A minibinder against molybdopterin converting factor subunit 1

The binder covers a surface of molybdopterin converting factor subunit 1, from Marinomonas, that has three parts: a patch of aromatic side chains on strands and a loop, a polar rim at the start of a helix, and a C-terminal tail ending in two glycines. All structures are computed, and each effect comes from comparing predicted interfaces rather than from measurement.

Target sequence: MHKLDVVFFASLRESLGKEKVTIELDKVTSIEEIKQAVASLLDNPDPLFEEGIQASIDYNFARDSSKVDPESVKEVAFFPPVTGG

Starting binder, 79 residues: QSAAEAGGYSPSQQRQAFRFMDSFLTQLEREGGVRLSDEEDIKILFRAFVDFAERKNVSPEMAEVAADRFLRFLKLALQ

In silico complex, binder last:
């Protein structure tokens, strides 16, 4: 099991009521799967699943299908949609 | 992404750029946000970001790194 920090930026931080959660992963996991794991830890996860949510893996922007290796990756971040997009 | 996924910037530079971008996005959203529907909107938002960086007196190097990450963010969002 490896710990991964999942950080929420800007309005996501406000709408989710948290700046960060820490999850444990034992295998290579997609961003989509990480969203689902984090959602189980949130009281109101709906904002995380809105259209236009962007993700980053250790400060490199990534798609929902991108894989995270918990042995090497320290942080995943999520960003709110750009308004009007 | 590739072995150049750091975009030629150190992890410390990228982390600081993300913090700065977070600050701008937070302020932008509190001011009602802006539309992003085409490449012209990218130009408008990018200029606003540069003006924000100038108002915050960040170093030119930091501003360049942050602007690079913000431009990437906008291009992905437009897709």

From the binder's first helix, Phe18 lies against the target's Phe9, Ser56, Tyr59, Phe61 and Phe79, while Asp22, Thr26 and Glu29 meet the rim. From the third helix, Phe73 rests on the target's Gln54, Phe61, Phe79 and Val82. The binder loop around Leu36 follows the tail. This design is the initial running best, and each mutant is made from the running best and judged against it.

Phe18Met + Leu76Gly is predicted to be unfavorable for binding. It removes both the ring on the aromatic patch and a leucine touching the target's Phe61, and glycine may also loosen the third helix. The mutant cannot be placed reliably on the target, and either change could be responsible.

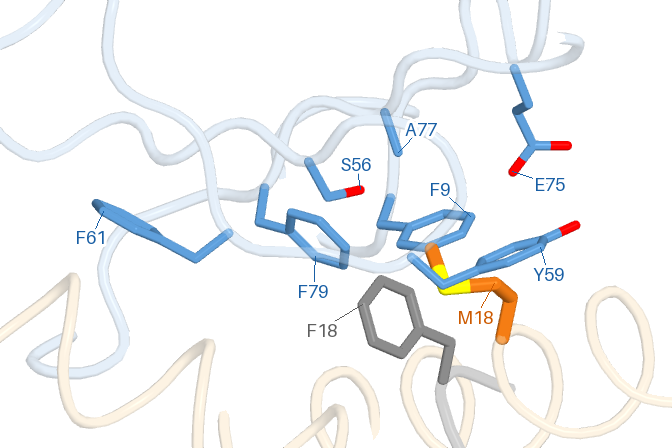
Phe18Met near the target's Phe9, Tyr59, Phe61 and Phe79, with the old side chain gray, the new one orange and target residues blue. Only one of the repeated predictions is pictured each time, with dashes for its possible hydrogen bonds; the description keeps to bonds found in a majority of the models.

Predicted affinity following Phe18Val + Thr26Ser + Glu29Asp turns out lower, and the bound arrangement is uncertain. Valine probably covers less of the patch than phenylalanine. The other changes may disturb hydrogen bonds from the binder's Thr26 and Glu29 to the target's Arg13 and Ser11, respectively.

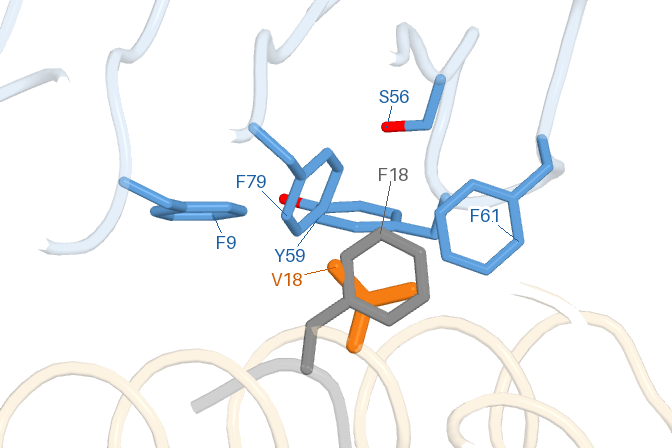
Phe18Val among the target's Phe9, Ser56, Tyr59, Phe61 and Phe79.

The Pro11Gln + Leu28Met + Arg72Glu mutant is expected to bind the target better, and becomes the running best. Gln11 reaches the target's Tyr59, whereas proline had no lasting contact. Position 28 still has no regular partner, and Glu72 leans on the target's Phe61 as arginine did. The added contact is a plausible cause, though no change is tested alone.

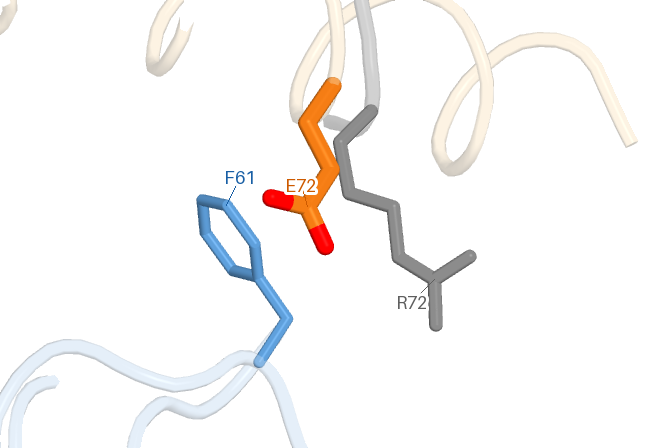
Arg72Glu beside the target's Phe61.

Glu72Pro + Phe73Arg is computed to be strongly unfavorable for binding, and yields no trustworthy complex. Both old residues touched the target's Phe61. Proline probably distorts the third helix, while arginine brings a charge to the largely nonpolar site that the ring occupied.

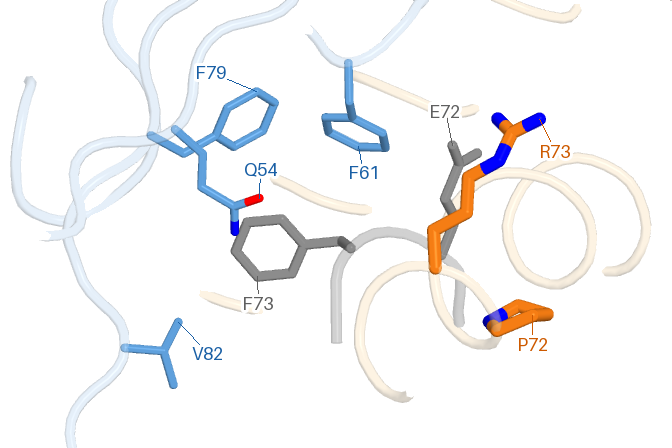
Glu72Pro + Phe73Arg, laid onto the earlier design's pose, with the target's Gln54, Phe61, Phe79 and Val82.

Modelled affinity following Asp22Phe + Phe73Trp turns out lower. Asp22 touched the target's Phe9, hydrogen-bonded to its Ala10 backbone and formed a salt bridge with its Arg13. A phenyl ring cannot supply those polar links, and tryptophan may be too bulky at position 73, but there is no dependable structure to check either idea.

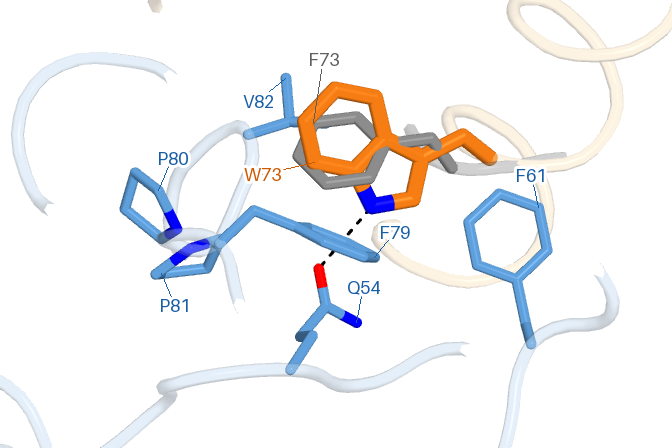
Phe73Trp near the target's Gln54, Phe61, Phe79 and Val82.

As for Phe18Asp + Leu76Val, this mutant is predicted to bind much worse, and its placement is unresolved. Burying a carboxylate among aromatic rings is likely to be costly. Valine also has less reach than leucine toward the target's Phe61 and suits a helix less well.

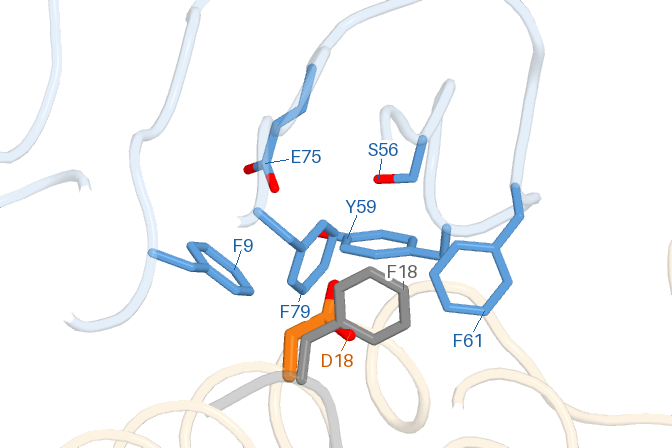
Phe18Asp, superimposed on the earlier design's pose, with the target's Phe9, Tyr59, Phe61 and Phe79.

Gln14Pro + Phe18Leu is unfavorable for predicted binding. Leu18 keeps contact with the target's Tyr59 and Phe61 but loses its Phe9, Ser56 and Phe79, suggesting that hydrophobicity cannot replace the breadth of a ring. Pro14 only grazes the target's Tyr59, where glutamine had rested. A new contact between the binder's Met21 and the target's Phe61 evidently does not compensate.

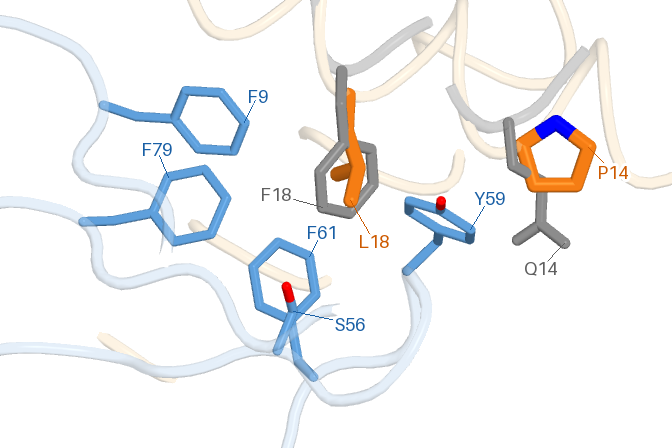
Gln14Pro + Phe18Leu with the target's Phe9, Ser56, Tyr59, Phe61 and Phe79.

Computed affinity following Phe18Tyr + Val34Ser turns out far lower, with no clear binding geometry. Tyrosine keeps the ring but adds a hydroxyl that may lack room or a partner. Serine replaces a nonpolar side chain that lay against the target's Val82, so the loss cannot be assigned to tyrosine alone.

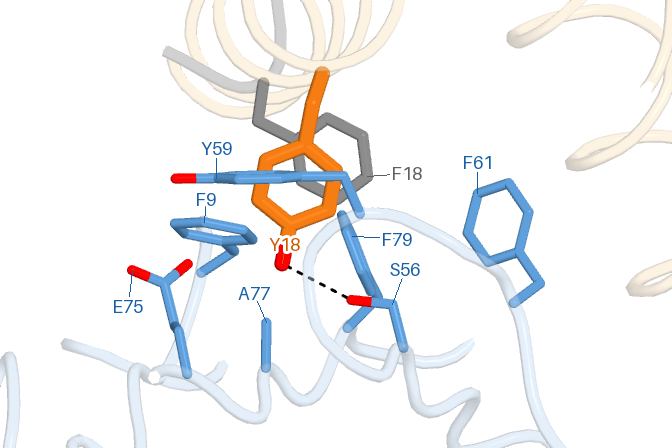
Phe18Tyr among the target's Phe9, Ser56, Tyr59, Phe61 and Phe79.

The Arg15Phe + Phe18Val + Asp22Val mutant is expected to bind far worse. Arg15 lay along the target's Tyr59, Phe18 covered the patch, and Asp22 paired with the target's Arg13. The new contacts are uncertain, but giving up ring and salt bridge together probably weakens the hold on both patch and rim.

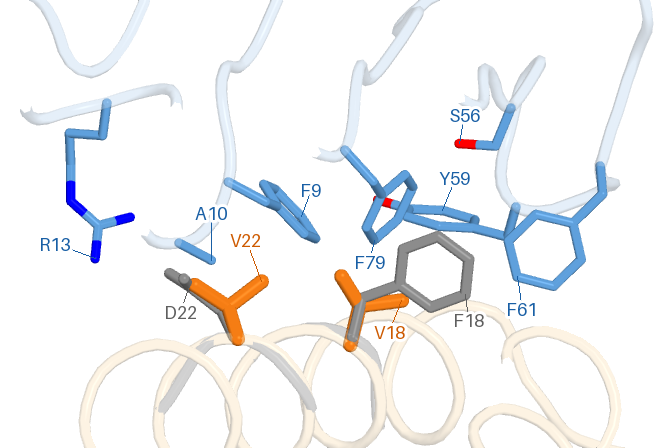
Phe18Val + Asp22Val, overlaid on the earlier design's pose, with the target's Phe9, Ala10, Arg13, Tyr59, Phe61 and Phe79.

Leu76His is predicted to be favorable for binding and is carried forward. Histidine preserves leucine's contact with the target's Phe61, touches its Ala62 and hydrogen-bonds to its Gln54. Nearby, the binder's Ala77 settles against that glutamine, and the binder's Gln79 hydrogen-bonds to the target's Arg63. This lone change earns the credit, probably because a polar ring suits the boundary between aromatic and polar surface.

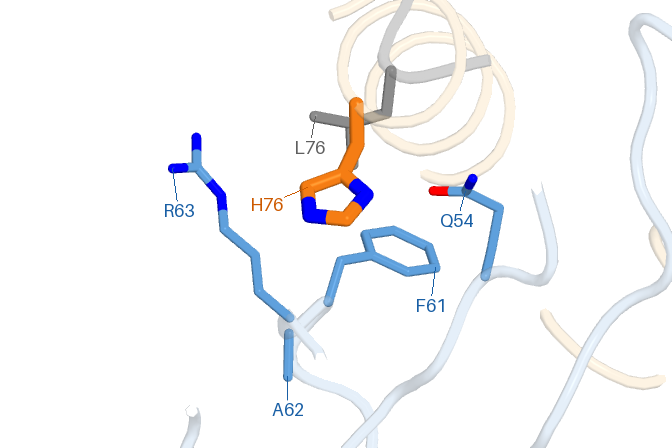
Leu76His with the target's Gln54, Phe61, Ala62 and Arg63.

Predicted affinity following Leu36Pro + Phe73Thr turns out much lower, and no convincing complex emerges. Leu36 met the target's Val82 through both packing and a backbone hydrogen bond. Proline lacks an amide hydrogen and may disrupt that pairing, while threonine seems too small to fill the site of Phe73.

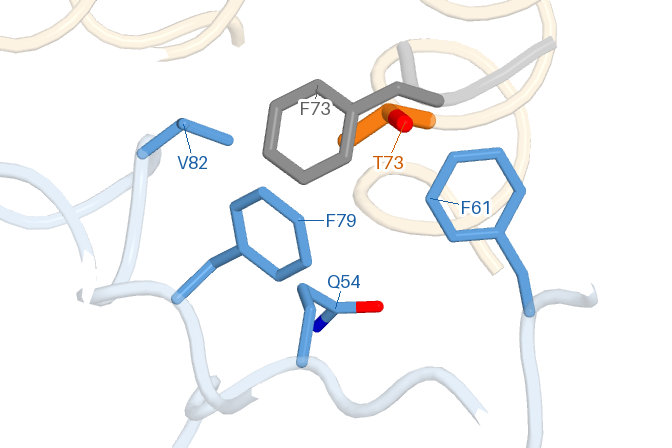
Phe73Thr, placed on the earlier design's pose, with the target's Gln54, Phe61, Phe79 and Val82.

With Gln11Glu + Ser37Arg, the mutant is modelled to bind better and becomes the running best. Glu11 retains only a trace of glutamine's contact with the target's Tyr59, and Arg37 brushes the target's Gly84, where serine had no consistent contact. These faint contacts do not explain the gain.

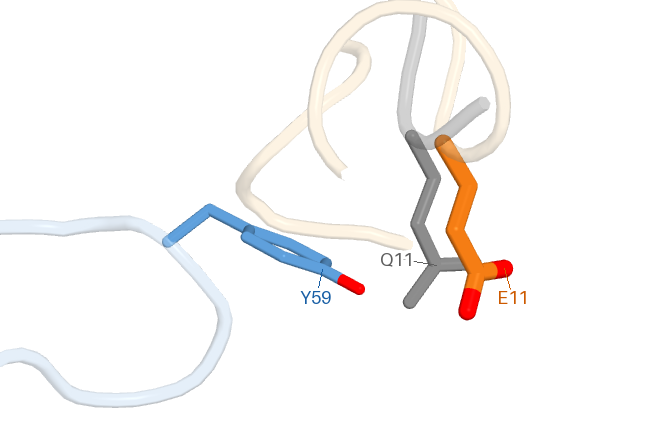
Gln11Glu beside the target's Tyr59.

Glu29Met + Val34Leu is computed to favor binding, and both changes are kept. Met29 gives up glutamate's hydrogen bonds to the target's Ser11 but still touches it and reaches the target's Pro80. Leu34 stays against the target's Val82. The binder's Leu36 loses its backbone bond to that valine, while Arg37 settles onto the target's Gly84. Better nonpolar packing may outweigh the lost hydrogen bonds.

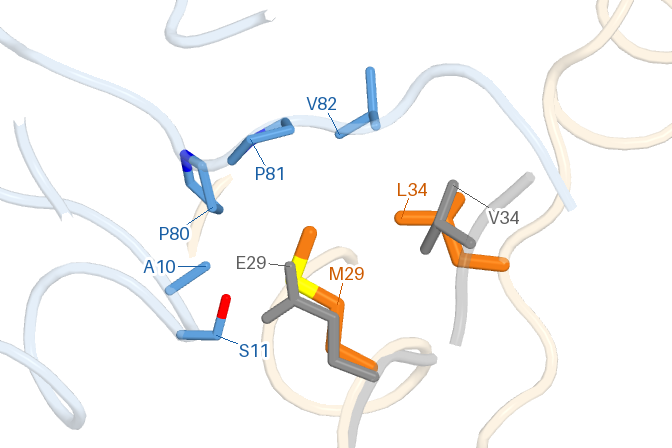
Glu29Met + Val34Leu with the target's Ser11, Pro80 and Val82.

Modelled affinity following Leu36Val turns out lower. In the running best, leucine spans the target's Val82 and Thr83, and its backbone bonds to the target's Gly84. Valine both packs and bonds at Val82 alone. The binder's Arg37 also leaves that glycine, and its His76 loses a hydrogen bond to the target's Arg63. The shorter side chain appears to shift how loop and tail align.

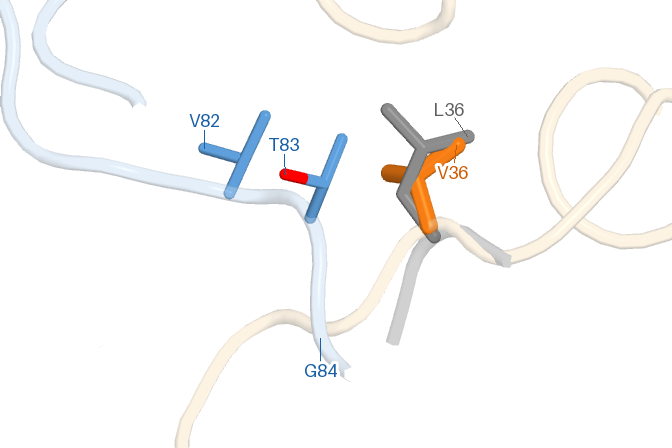
Leu36Val with the target's Val82, Thr83 and Gly84.

The Gln14Lys + Arg35Asp mutant is predicted to bind far worse. Lys14 touches the target's Tyr59 as glutamine did, while Asp35 trades arginine's contact with the target's Gly85 for a hydrogen bond to the neighboring Gly84 backbone. The binder's Leu36 leaves the target's Thr83 and moves its backbone bond to Val82, and the binder's Arg37 loses its packing on the tail. The binder's Glu11 also approaches the target's Asp58, so repulsion may compound these losses.

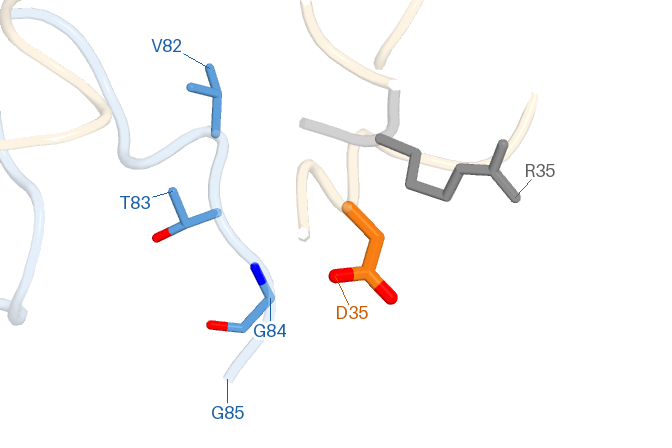
Arg35Asp with the target's Val82, Thr83, Gly84 and Gly85.

Gln14Lys + Ala77Ser is strongly unfavorable for computed binding. Lys14 keeps the contact with the target's Tyr59, but Ser77 only skims the target's Gln54, on which alanine rested, and Val82. The binder's Met21, Arg35 and Leu36 lose the target's Phe61, Gly85 and Thr83, respectively. The binder's Glu11 again nears the target's Asp58, which casts suspicion on the shared lysine without isolating it.

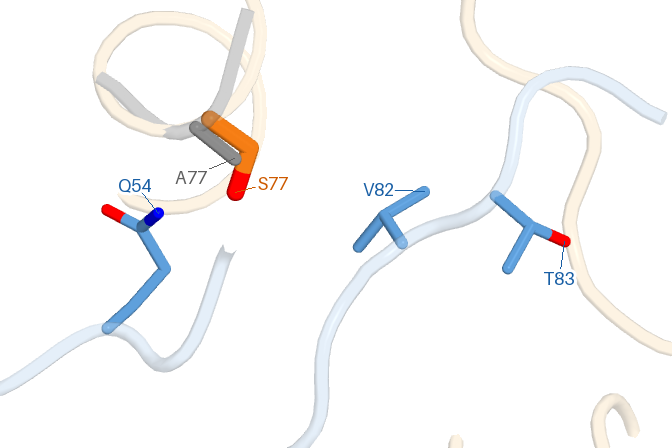
Ala77Ser with the target's Gln54, Val82 and Thr83.

The best design overall carries Pro11Glu + Leu28Met + Glu29Met + Val34Leu + Ser37Arg + Arg72Glu + Leu76His. It is predicted to bind far better than the start, with a confidently modelled interface.

Final binder: QSAAEAGGYSESQQRQAFRFMDSFLTQMMREGGLRLRDEEDIKILFRAFVDFAERKNVSPEMAEVAADRFLEFLKHALQ

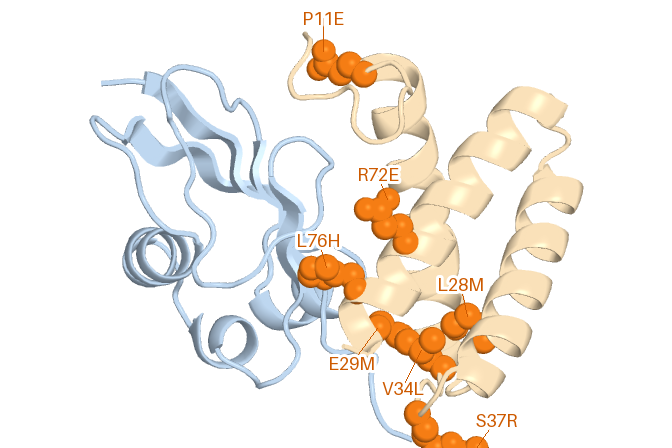
The final complex, with the target pale blue, the binder pale orange and side chains that differ from the start as orange spheres.

Against this target, the predictions favor phenylalanine at binder positions 18 and 73 to cover the aromatic patch. Every mutant replacing either fares worse, although each also carries other changes. At the edge of the patch they favor histidine at 76, which both packs and hydrogen-bonds. Along the rim, the best design retains Asp22 and Thr26 facing the target's Arg13 and pairs Arg30 with the target's Glu14. Toward the tail, the predictions favor nonpolar methionine at 29 together with leucine at 34, and leucine over valine at 36. They weigh against combinations that shrink, enlarge or add polarity to the two phenylalanines, put proline or glycine in the contacting helices, remove the carboxylate at 22, place lysine at 14, or pull the binder's loop out of register with the target's tail.